The target is a DinB-like domain-containing protein from Bacteria candidate phyla: MNFQERVIQMTSRNMEDLFRSARAVPKDKLEWKPVNNGRSALDQLQECAQAPTWFLSMLETRKPPQFDKDLMEKARAERATWKTIDECENVCRKNSERLFEVIKKFPDKDLDVKIALPFGKGMVMSMADIAMAHYWNTTYHLGQINFIQTLYGDLEMH

The starting binder is a nanobody: QVQLVESGGGLVQPGGSLRLSCAASRSISGFMFTGWYRQAPGKERESVASHIRFRGTEYADSVKGRFTISRDNAKNTVYLQMNSLKPEDTAVYYCTTVGYSFGDVSWGQGTQVTVSS

Predicted structure:
């Protein structure tokens, strides 16, 4: 099993864990913001659903995303329309299938190609780092959602 | 999303100084990136100064030695001290933060800096 196949397998398992755990969040807690200004579980699921499109674009172009304010506001408005866990999972699955097709075909010789993200002198990421980003992002948000669950008293493993 | 509000811009003569402030709506301590970008009319947005977690502080070559980025975590505020200002520094200056995930990117509305006699 090569790098591309392992990333796809591990990311797919993470997506299953994320949405299984997220379904334990009751409807009246889905948009609750910890400490009034924290990020809700729904907000984080919306990000996980949209993020594969960001990573796919970087892999296809070998270029950093544009961090244009208007583009980012438009992207946020789009993902805010996904109001349920089921919607977020359906979008995430659709976007991830597209991402996985690109990862599966991604040439080994290009995995070490680096891009500089538009922060400072450039936060440098390789194409391999970008291919793993959906795995990392879903892991991070799974942990955040599990912590939100503890904040409202849900200590169960889901 | 962190709400960011820039202030401290204005009109200043060449050689002068300004201090920009960026007030965040919540704690930005530990964020992966906090920084300042600028955009002059008809030009692309460019990085000016940044703090990158685990890498430290970076400056554009054009401002190195003249500009200093700093933070006051108790006030949730990022500063840009701009000294020895030149007409070429004229731009709208934007504050940017990146939190713990890619989707946690925030921009301010910008503050105008004009350097002219």
């Amino acid at each position: 099993m090569n790098f591309q196949e392992r990333v796809i397998q591990m990311t797919s398992r993470n997506m299953e864990d994320l949405f299984r755990s997220a379904r334990a969040v009751p409807k009246d807690k889905l948009e609750w913001k910890p400490v009034n200004n924290g990020r809700s579980a729904l907000d984080q699921l919306q990000e996980c659903a949209q993020a594969p499109t960001w990573f796919l674009s970087m892999l296809e172009t070998r270029k950093p995303p544009q961090f244009d304010k208007d583009l980012m506001e438009k992207a946020r408005a789009e993902r805010a329309t996904w109001k349920t866990i089921d919607e977020c999972e359906n979008v995430c699955r659709k976007n991830s299938e597209r991402l996985f097709e690109v990862i599966k075909k991604f040439p080994d010789k290009d995995l070490d190609v680096k891009i500089a993200l538009p922060f400072g002198k450039g936060m440098v990421m390789s194409m391999a780092d970008i291919a793993m980003a959906h795995y990392w992002n879903t892991t991070y948000h799974l942990g955040q959602i599990n912590f939100i669950q503890t904040l409202y008293g849900d200590l169960e493993m889901h | 999303q962190v709400q960011l509000v820039e202030s401290g811009g204005g009109l200043v003569q060449p050689g002068g100084s300004l201090r920009l402030s960026c007030a965040a709506s919540r704690s930005i301590s530990g964020f992966m990136f906090t920084g300042w970008y600028r955009q002059a009319p008809g030009k692309e947005r460019e990085s000016v100064a940044s703090h990158i977690r685990f890498r430290g502080t970076e400056y554009a070559d054009s401002v190195k030695g003249r500009f200093t980025i700093s933070r006051d975590n108790a006030k949730n505020t990022v500063y840009l001290q701009m000294n020895s200002l030149k007409p070429e520094d004229t731009a709208v200056y934007y504050c940017t933060t990146v939190g713990y995930s890619f989707g946690d990117v925030s921009w301010g509305q910008g503050t105008q800096v004009t350097v002219s006699s």

The site is largely helical, with charged target residues such as Glu47 and Arg76 and aromatic ones such as Trp54, Phe55, Trp136 and Tyr140. Target loops contribute Arg39, Phe67 and the stretch from Pro118 to Met123. Numbering runs sequentially along each chain, without an antibody scheme.

Every structure and binding outcome here is predicted, not measured. Each design is compared with the baseline, the best design up to that point.

How does Asp104Pro change affinity for the target? It probably lowers it sharply. The binder's Asp104, in CDR3, only grazes target Arg39 and Glu47, yet the proline design has no reliable pose. Proline removes a charge and a backbone NH and restricts the chain, any of which might disturb the loop.

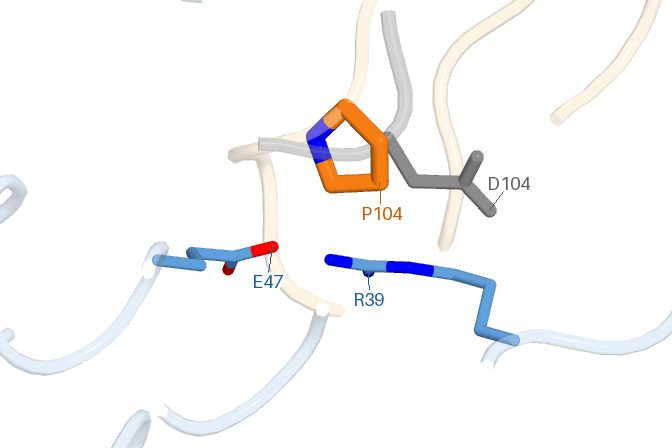
Asp104Pro laid onto the earlier design's pose near target Arg39 and Glu47, with the old side chain gray, the new one orange and target residues blue. In every panel, a dashed line is a polar contact in that particular model; some don't hold up in repeat predictions, and the text doesn't count them.

Does Asp104Trp sacrifice binding strength? Yes, predicted strength drops. Again the binder cannot be placed with confidence. Tryptophan leaves the backbone freer than proline does, so the shared loss of a small, acidic side chain near target Arg39 may be what matters.

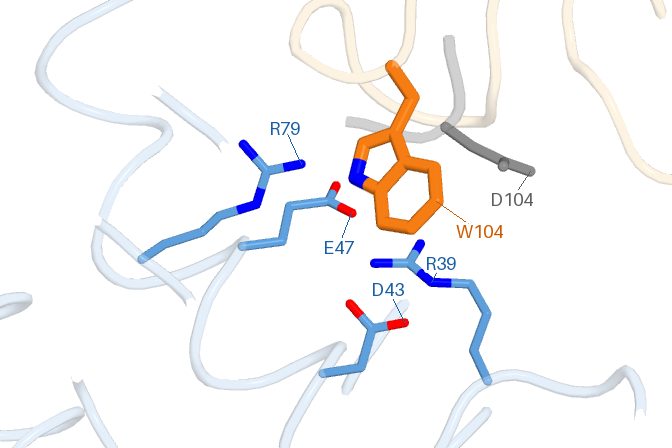
Asp104Trp with target Arg39, Asp43, Glu47 and Arg79.

Does Ile52Leu help or harm binding? It helps, in the prediction, and joins the baseline. In CDR2, isoleucine just brushes target Phe119, while leucine also reaches lightly toward Gly120 and Met123. Moving the side chain's branch outward may suit this target loop, though the contacts are a thin explanation: binder Tyr37 and Ser47 both lose some of theirs with the same loop.

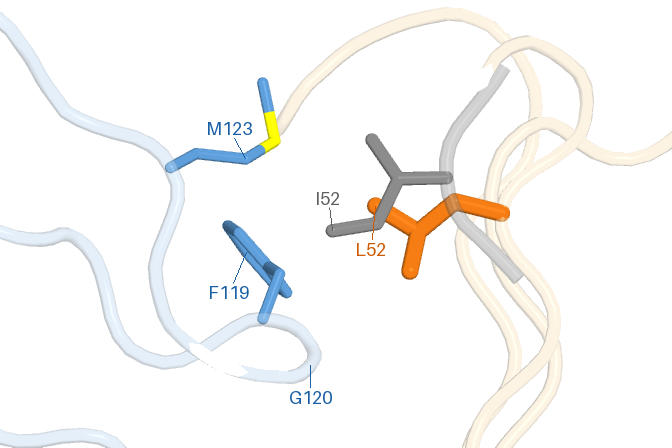
Ile52Leu with target Phe119, Gly120 and Met123.

If only stronger binders make the cut, does Tyr100Arg qualify? It doesn't; predicted binding falls steeply. The binder's Tyr100, in CDR3, rests against target Tyr140, and the arginine design yields no trustworthy pose. Trading a ring for a flexible, charged chain may weaken that contact in this baseline.

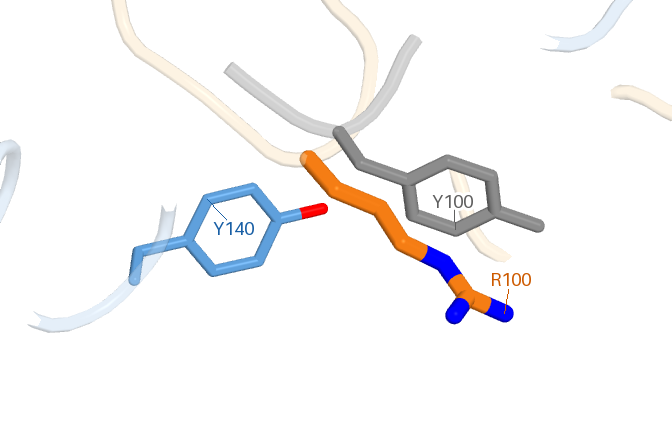
Tyr100Arg with target Tyr140.

What is the expected affinity change for Thr96Ser? A large decrease. The binder's Thr96, at the base of CDR3, lies against target Phe67, and with serine the placement becomes uncertain. Serine keeps the hydroxyl but lacks the methyl group, which may be needed to meet the ring or brace the strand.

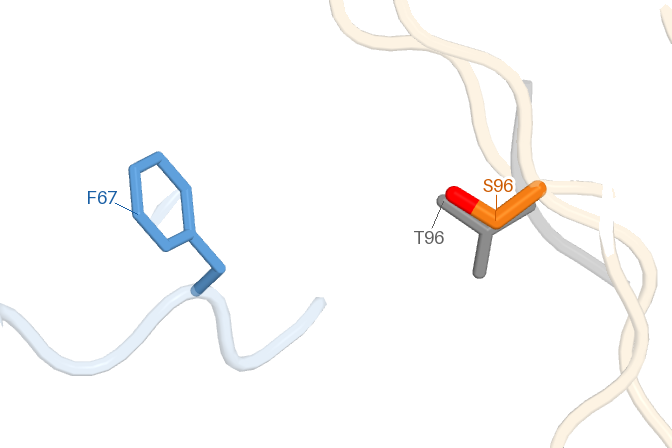
Thr96Ser with target Phe67.

Does binding survive Asp104Pro intact now that Leu52 is present? No, it is predicted to weaken greatly. The aspartate's faint contacts with target Arg39 and Glu47 again give way to an unsettled complex. The CDR2 replacement evidently does not make proline tolerable here.

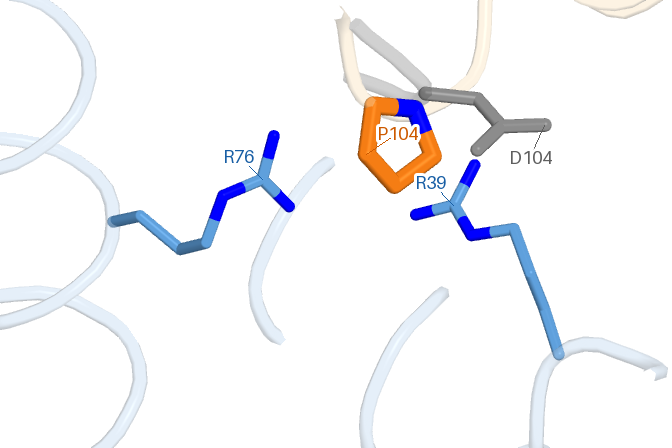
Asp104Pro laid onto the earlier design's pose, with target Arg39 and Arg76.

How does Ser101Arg change affinity? It probably lowers it a great deal. The binder's Ser101, in CDR3, hydrogen-bonds to target Arg39 and Glu47 and touches Tyr140, whereas arginine gives no dependable pose. It could in principle pair with Glu47, but it is probably too long for this spot and brings positive charge close to Arg39.

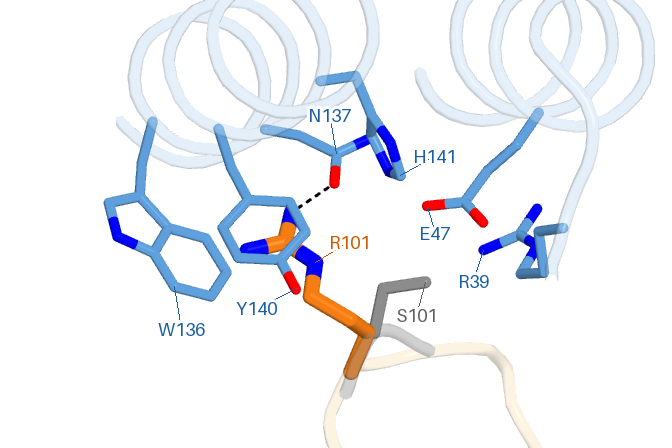
Ser101Arg with target Arg39, Glu47, Trp136, Asn137, Tyr140 and His141.

Does Val98Lys cost binding strength? No, predicted strength improves, and the replacement is carried forward alongside Leu52. Both side chains at this CDR3 position lean on target Phe119, and lysine may use its hydrocarbon stem while leaving its charged tip in water. The gain could lie in the neighbors: binder Phe102 adds a backbone hydrogen bond to target Glu47, and binder Val105 now meets Phe119.

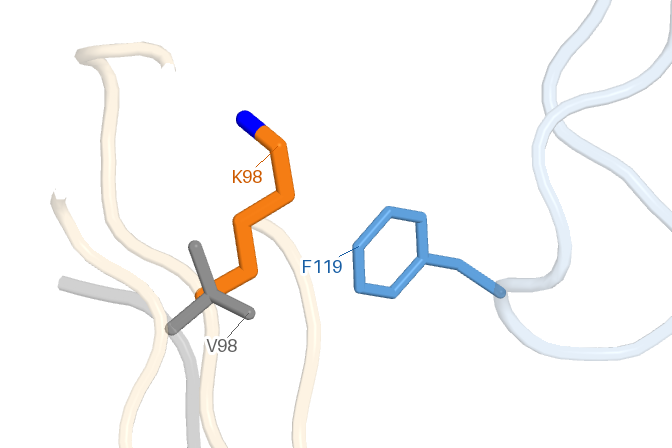
Val98Lys with target Phe119.

With Lys98 in place, does Tyr100Arg help or harm? It harms predicted binding. This time arginine keeps the contact with target Tyr140, and binder Leu52 and Arg55 gain contacts with target Gly122. Nothing listed at the interface is lost, so the contacts do not explain the decline.

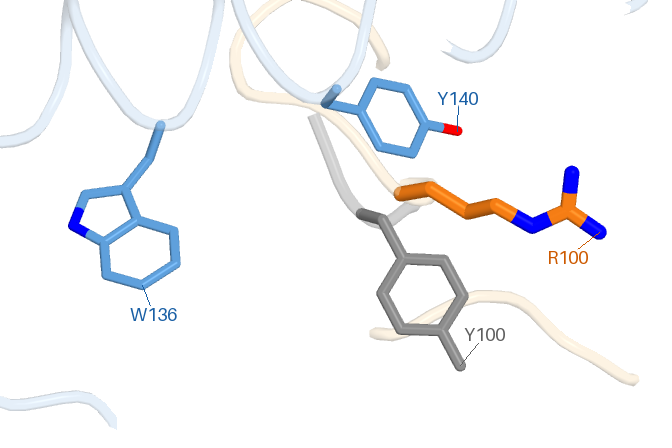
Tyr100Arg with target Trp136 and Tyr140.

Does Ser101Arg qualify as an improvement on this baseline? It doesn't; modelled binding goes far down. Serine's hydrogen bonds to target Arg39 and Glu47 are again exchanged for an unresolved pose. The repeat strengthens the inference that this position needs a small polar group.

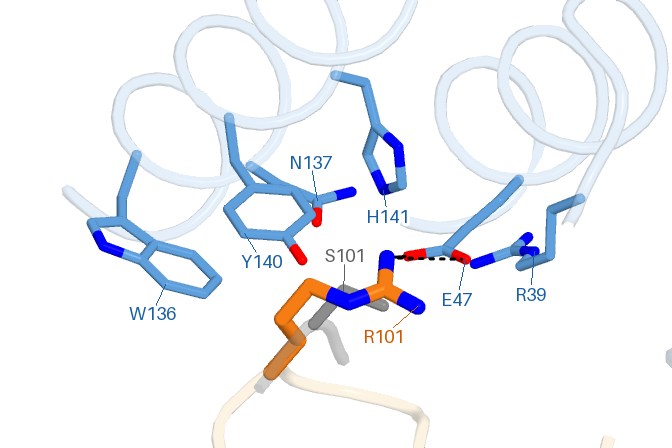
Ser101Arg with target Arg39, Glu47, Trp136, Asn137, Tyr140 and His141.

What affinity change is expected from Lys98Leu? A decrease. Leucine keeps target Phe119 and adds Met123, and binder Ser47 and Gly103 also pick up contacts. However, binder Gln1 loses its hydrogen bond to target Arg76, Tyr37 leaves target Phe67, and Arg45 loses its salt bridge to target Asp68. Since lysine outperforms both valine and leucine, hydrophobic contact alone seems not to decide this position.

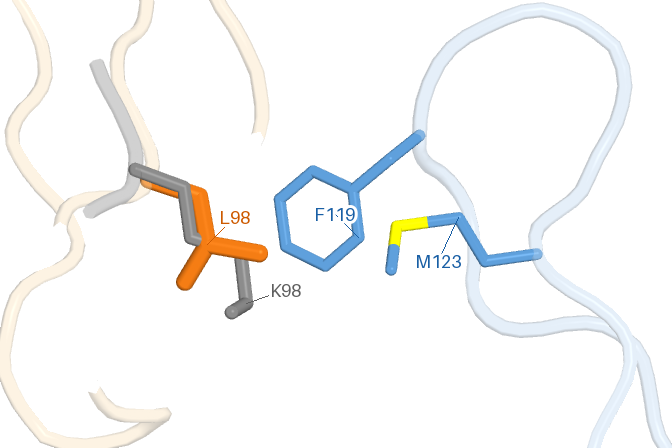
Lys98Leu with target Phe119 and Met123.

Does binding come through Met32Leu intact? Yes, it is predicted to stay about the same, and the baseline keeps methionine. Neither side chain at this CDR1 position touches the target consistently. The salt bridge from binder Arg45 to target Asp68 disappears here too, which suggests it is dispensable.

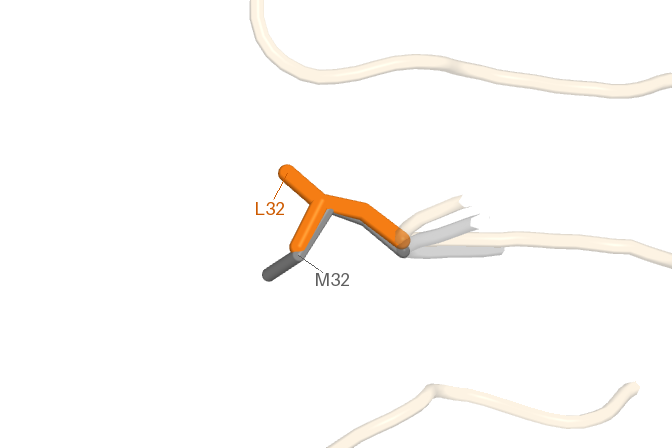
Met32Leu, with no target residue close enough to draw.

How does Gly103Ala change affinity? It probably leaves it about level, and glycine stays. This CDR3 position keeps its backbone hydrogen bond to target Glu47, and the new methyl group touches that residue too. Binder Phe102 and Trp107 gain contacts while Tyr37, Arg45 and Tyr94 lose some, so the shifts may cancel.

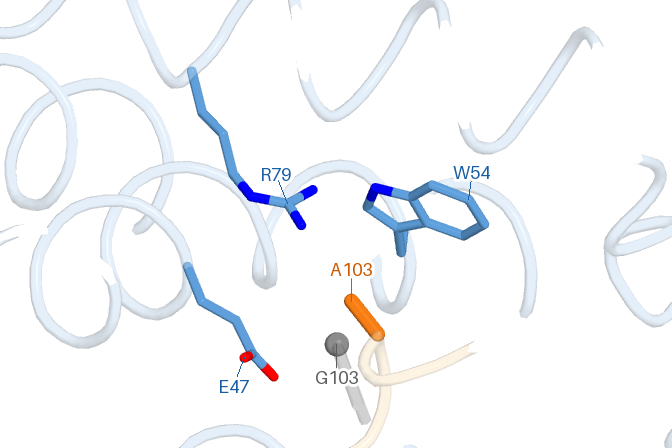
Gly103Ala with target Glu47, Trp54 and Arg79.

Does Tyr100Leu give up binding strength? No, predicted strength is roughly preserved, though the replacement is not adopted. Leucine contacts target Trp136 as well as Tyr140, while binder Gln1 loses its packing against target Arg76. An aliphatic side chain can apparently serve this aromatic patch about as well as a ring.

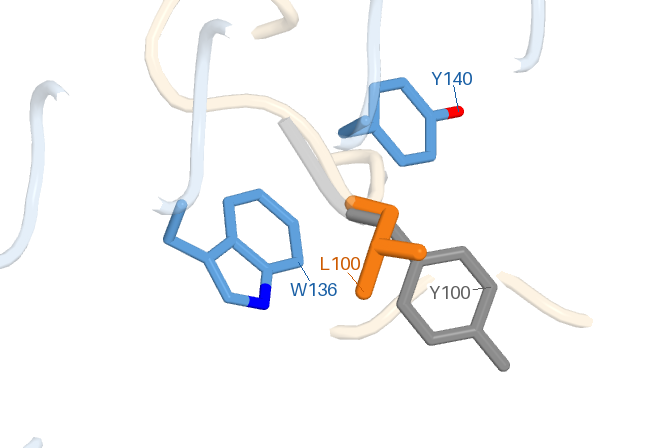
Tyr100Leu with target Trp136 and Tyr140.

Is Gly56Pro a help or a harm? A help, as modelled, and it enters the baseline with Leu52 and Lys98. Neither residue makes lasting target contact, so proline may act by stiffening CDR2. Binder Leu52 now settles against target Gly122, and the backbone of binder Gly103 bonds to target Arg79. Meanwhile, binder Tyr37 and Arg55 lose hydrogen bonds to the backbone of target Pro118 and Gly122, respectively.

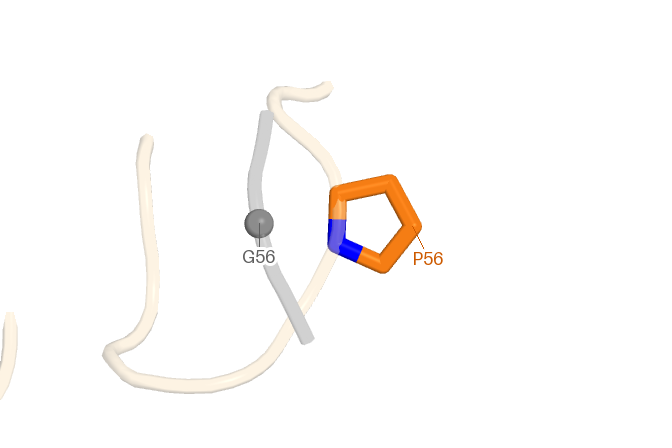
Gly56Pro, with no target residue near enough to show.

Would Asp104Tyr earn a place among designs that improve binding? It wouldn't; predicted binding drops heavily. As with proline and tryptophan, no convincing pose emerges. Although the aspartate hardly touches target Arg39 and Glu47, its charge or its effect on CDR3's shape appears important.

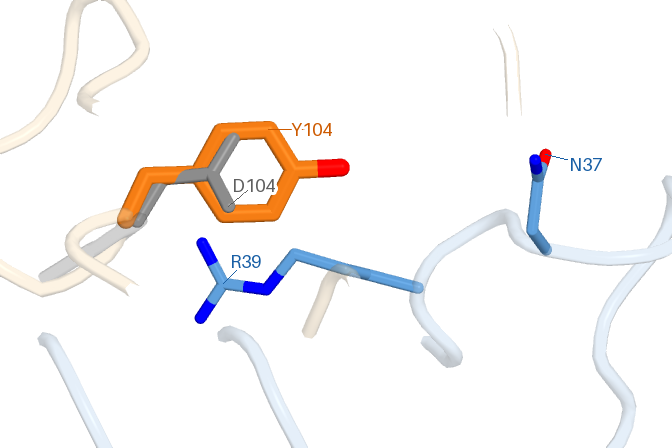
Asp104Tyr with target Asn37 and Arg39.

What is the expected affinity change for Phe102Leu? A decrease. The binder's Phe102, in CDR3, nestles among target Trp54, Phe55, Met125, Ala133, Trp136 and Asn137, and its backbone bonds to Glu47. Leucine retains only Trp54 and Phe55, and binder Arg45 also comes away from target Lys69. The smaller side chain probably underfills this pocket.

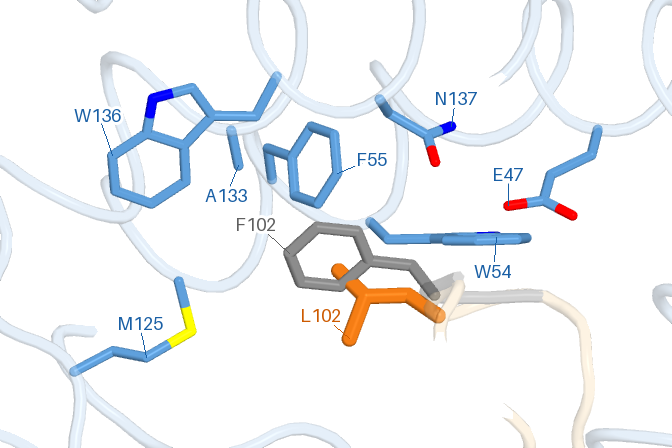
Phe102Leu with target Glu47, Trp54, Phe55, Met125, Ala133, Trp136 and Asn137.

Does binding survive Tyr100Arg once Pro56 is present? Yes, it is essentially intact in the prediction, but tyrosine is retained. Tyrosine now touches target Trp136 and Tyr140, while arginine reaches only Tyr140. The same replacement has ranged from very damaging to neutral, so its cost seems to depend on the rest of the binder.

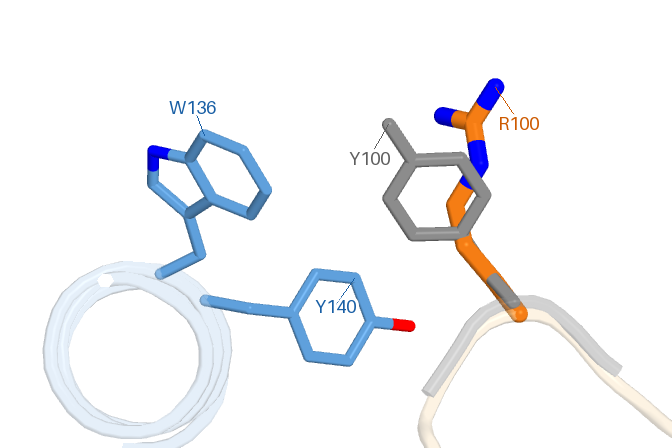
Tyr100Arg with target Trp136 and Tyr140.

The best design overall is Ile52Leu+Gly56Pro+Val98Lys, predicted to bind far better than the start, with moderate confidence in its interface: QVQLVESGGGLVQPGGSLRLSCAASRSISGFMFTGWYRQAPGKERESVASHLRFRPTEYADSVKGRFTISRDNAKNTVYLQMNSLKPEDTAVYYCTTKGYSFGDVSWGQGTQVTVSS

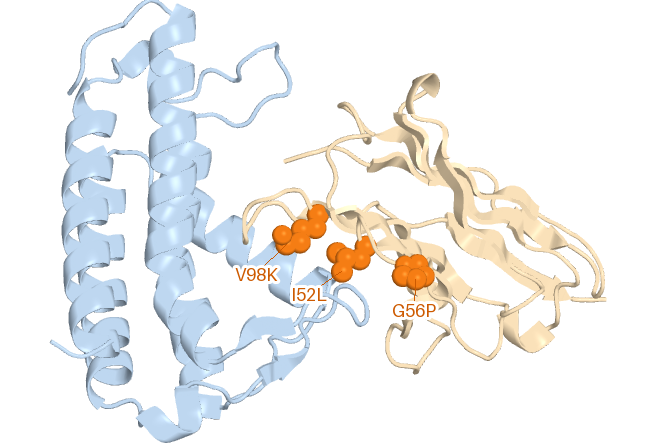
The whole final complex, with the target pale blue, the binder pale orange and the side chains that differ from the start as orange spheres.

The predictions favor a binder whose CDR3 carries the interface. They call for a large aromatic ring at binder position 102, in the pocket lined by target Trp54, Phe55 and Trp136, and a small hydrogen-bonding serine at 101, facing target Arg39 and Glu47. Binder position 103 bonds to Glu47 through its backbone and accepts glycine or alanine, while 100 accepts tyrosine or leucine against target Trp136 and Tyr140. Threonine is preferred at binder position 96, beside target Phe67, and lysine at 98, beside target Phe119. In CDR2, the models favor leucine at 52, against target Gly122 and Met123, and proline at 56, away from direct contact.

The replacements they argue against are proline or bulky aromatics in place of the binder's Asp104, arginine at 101, serine at 96, and leucine at 98 or 102. Arginine at 100 is neutral at best.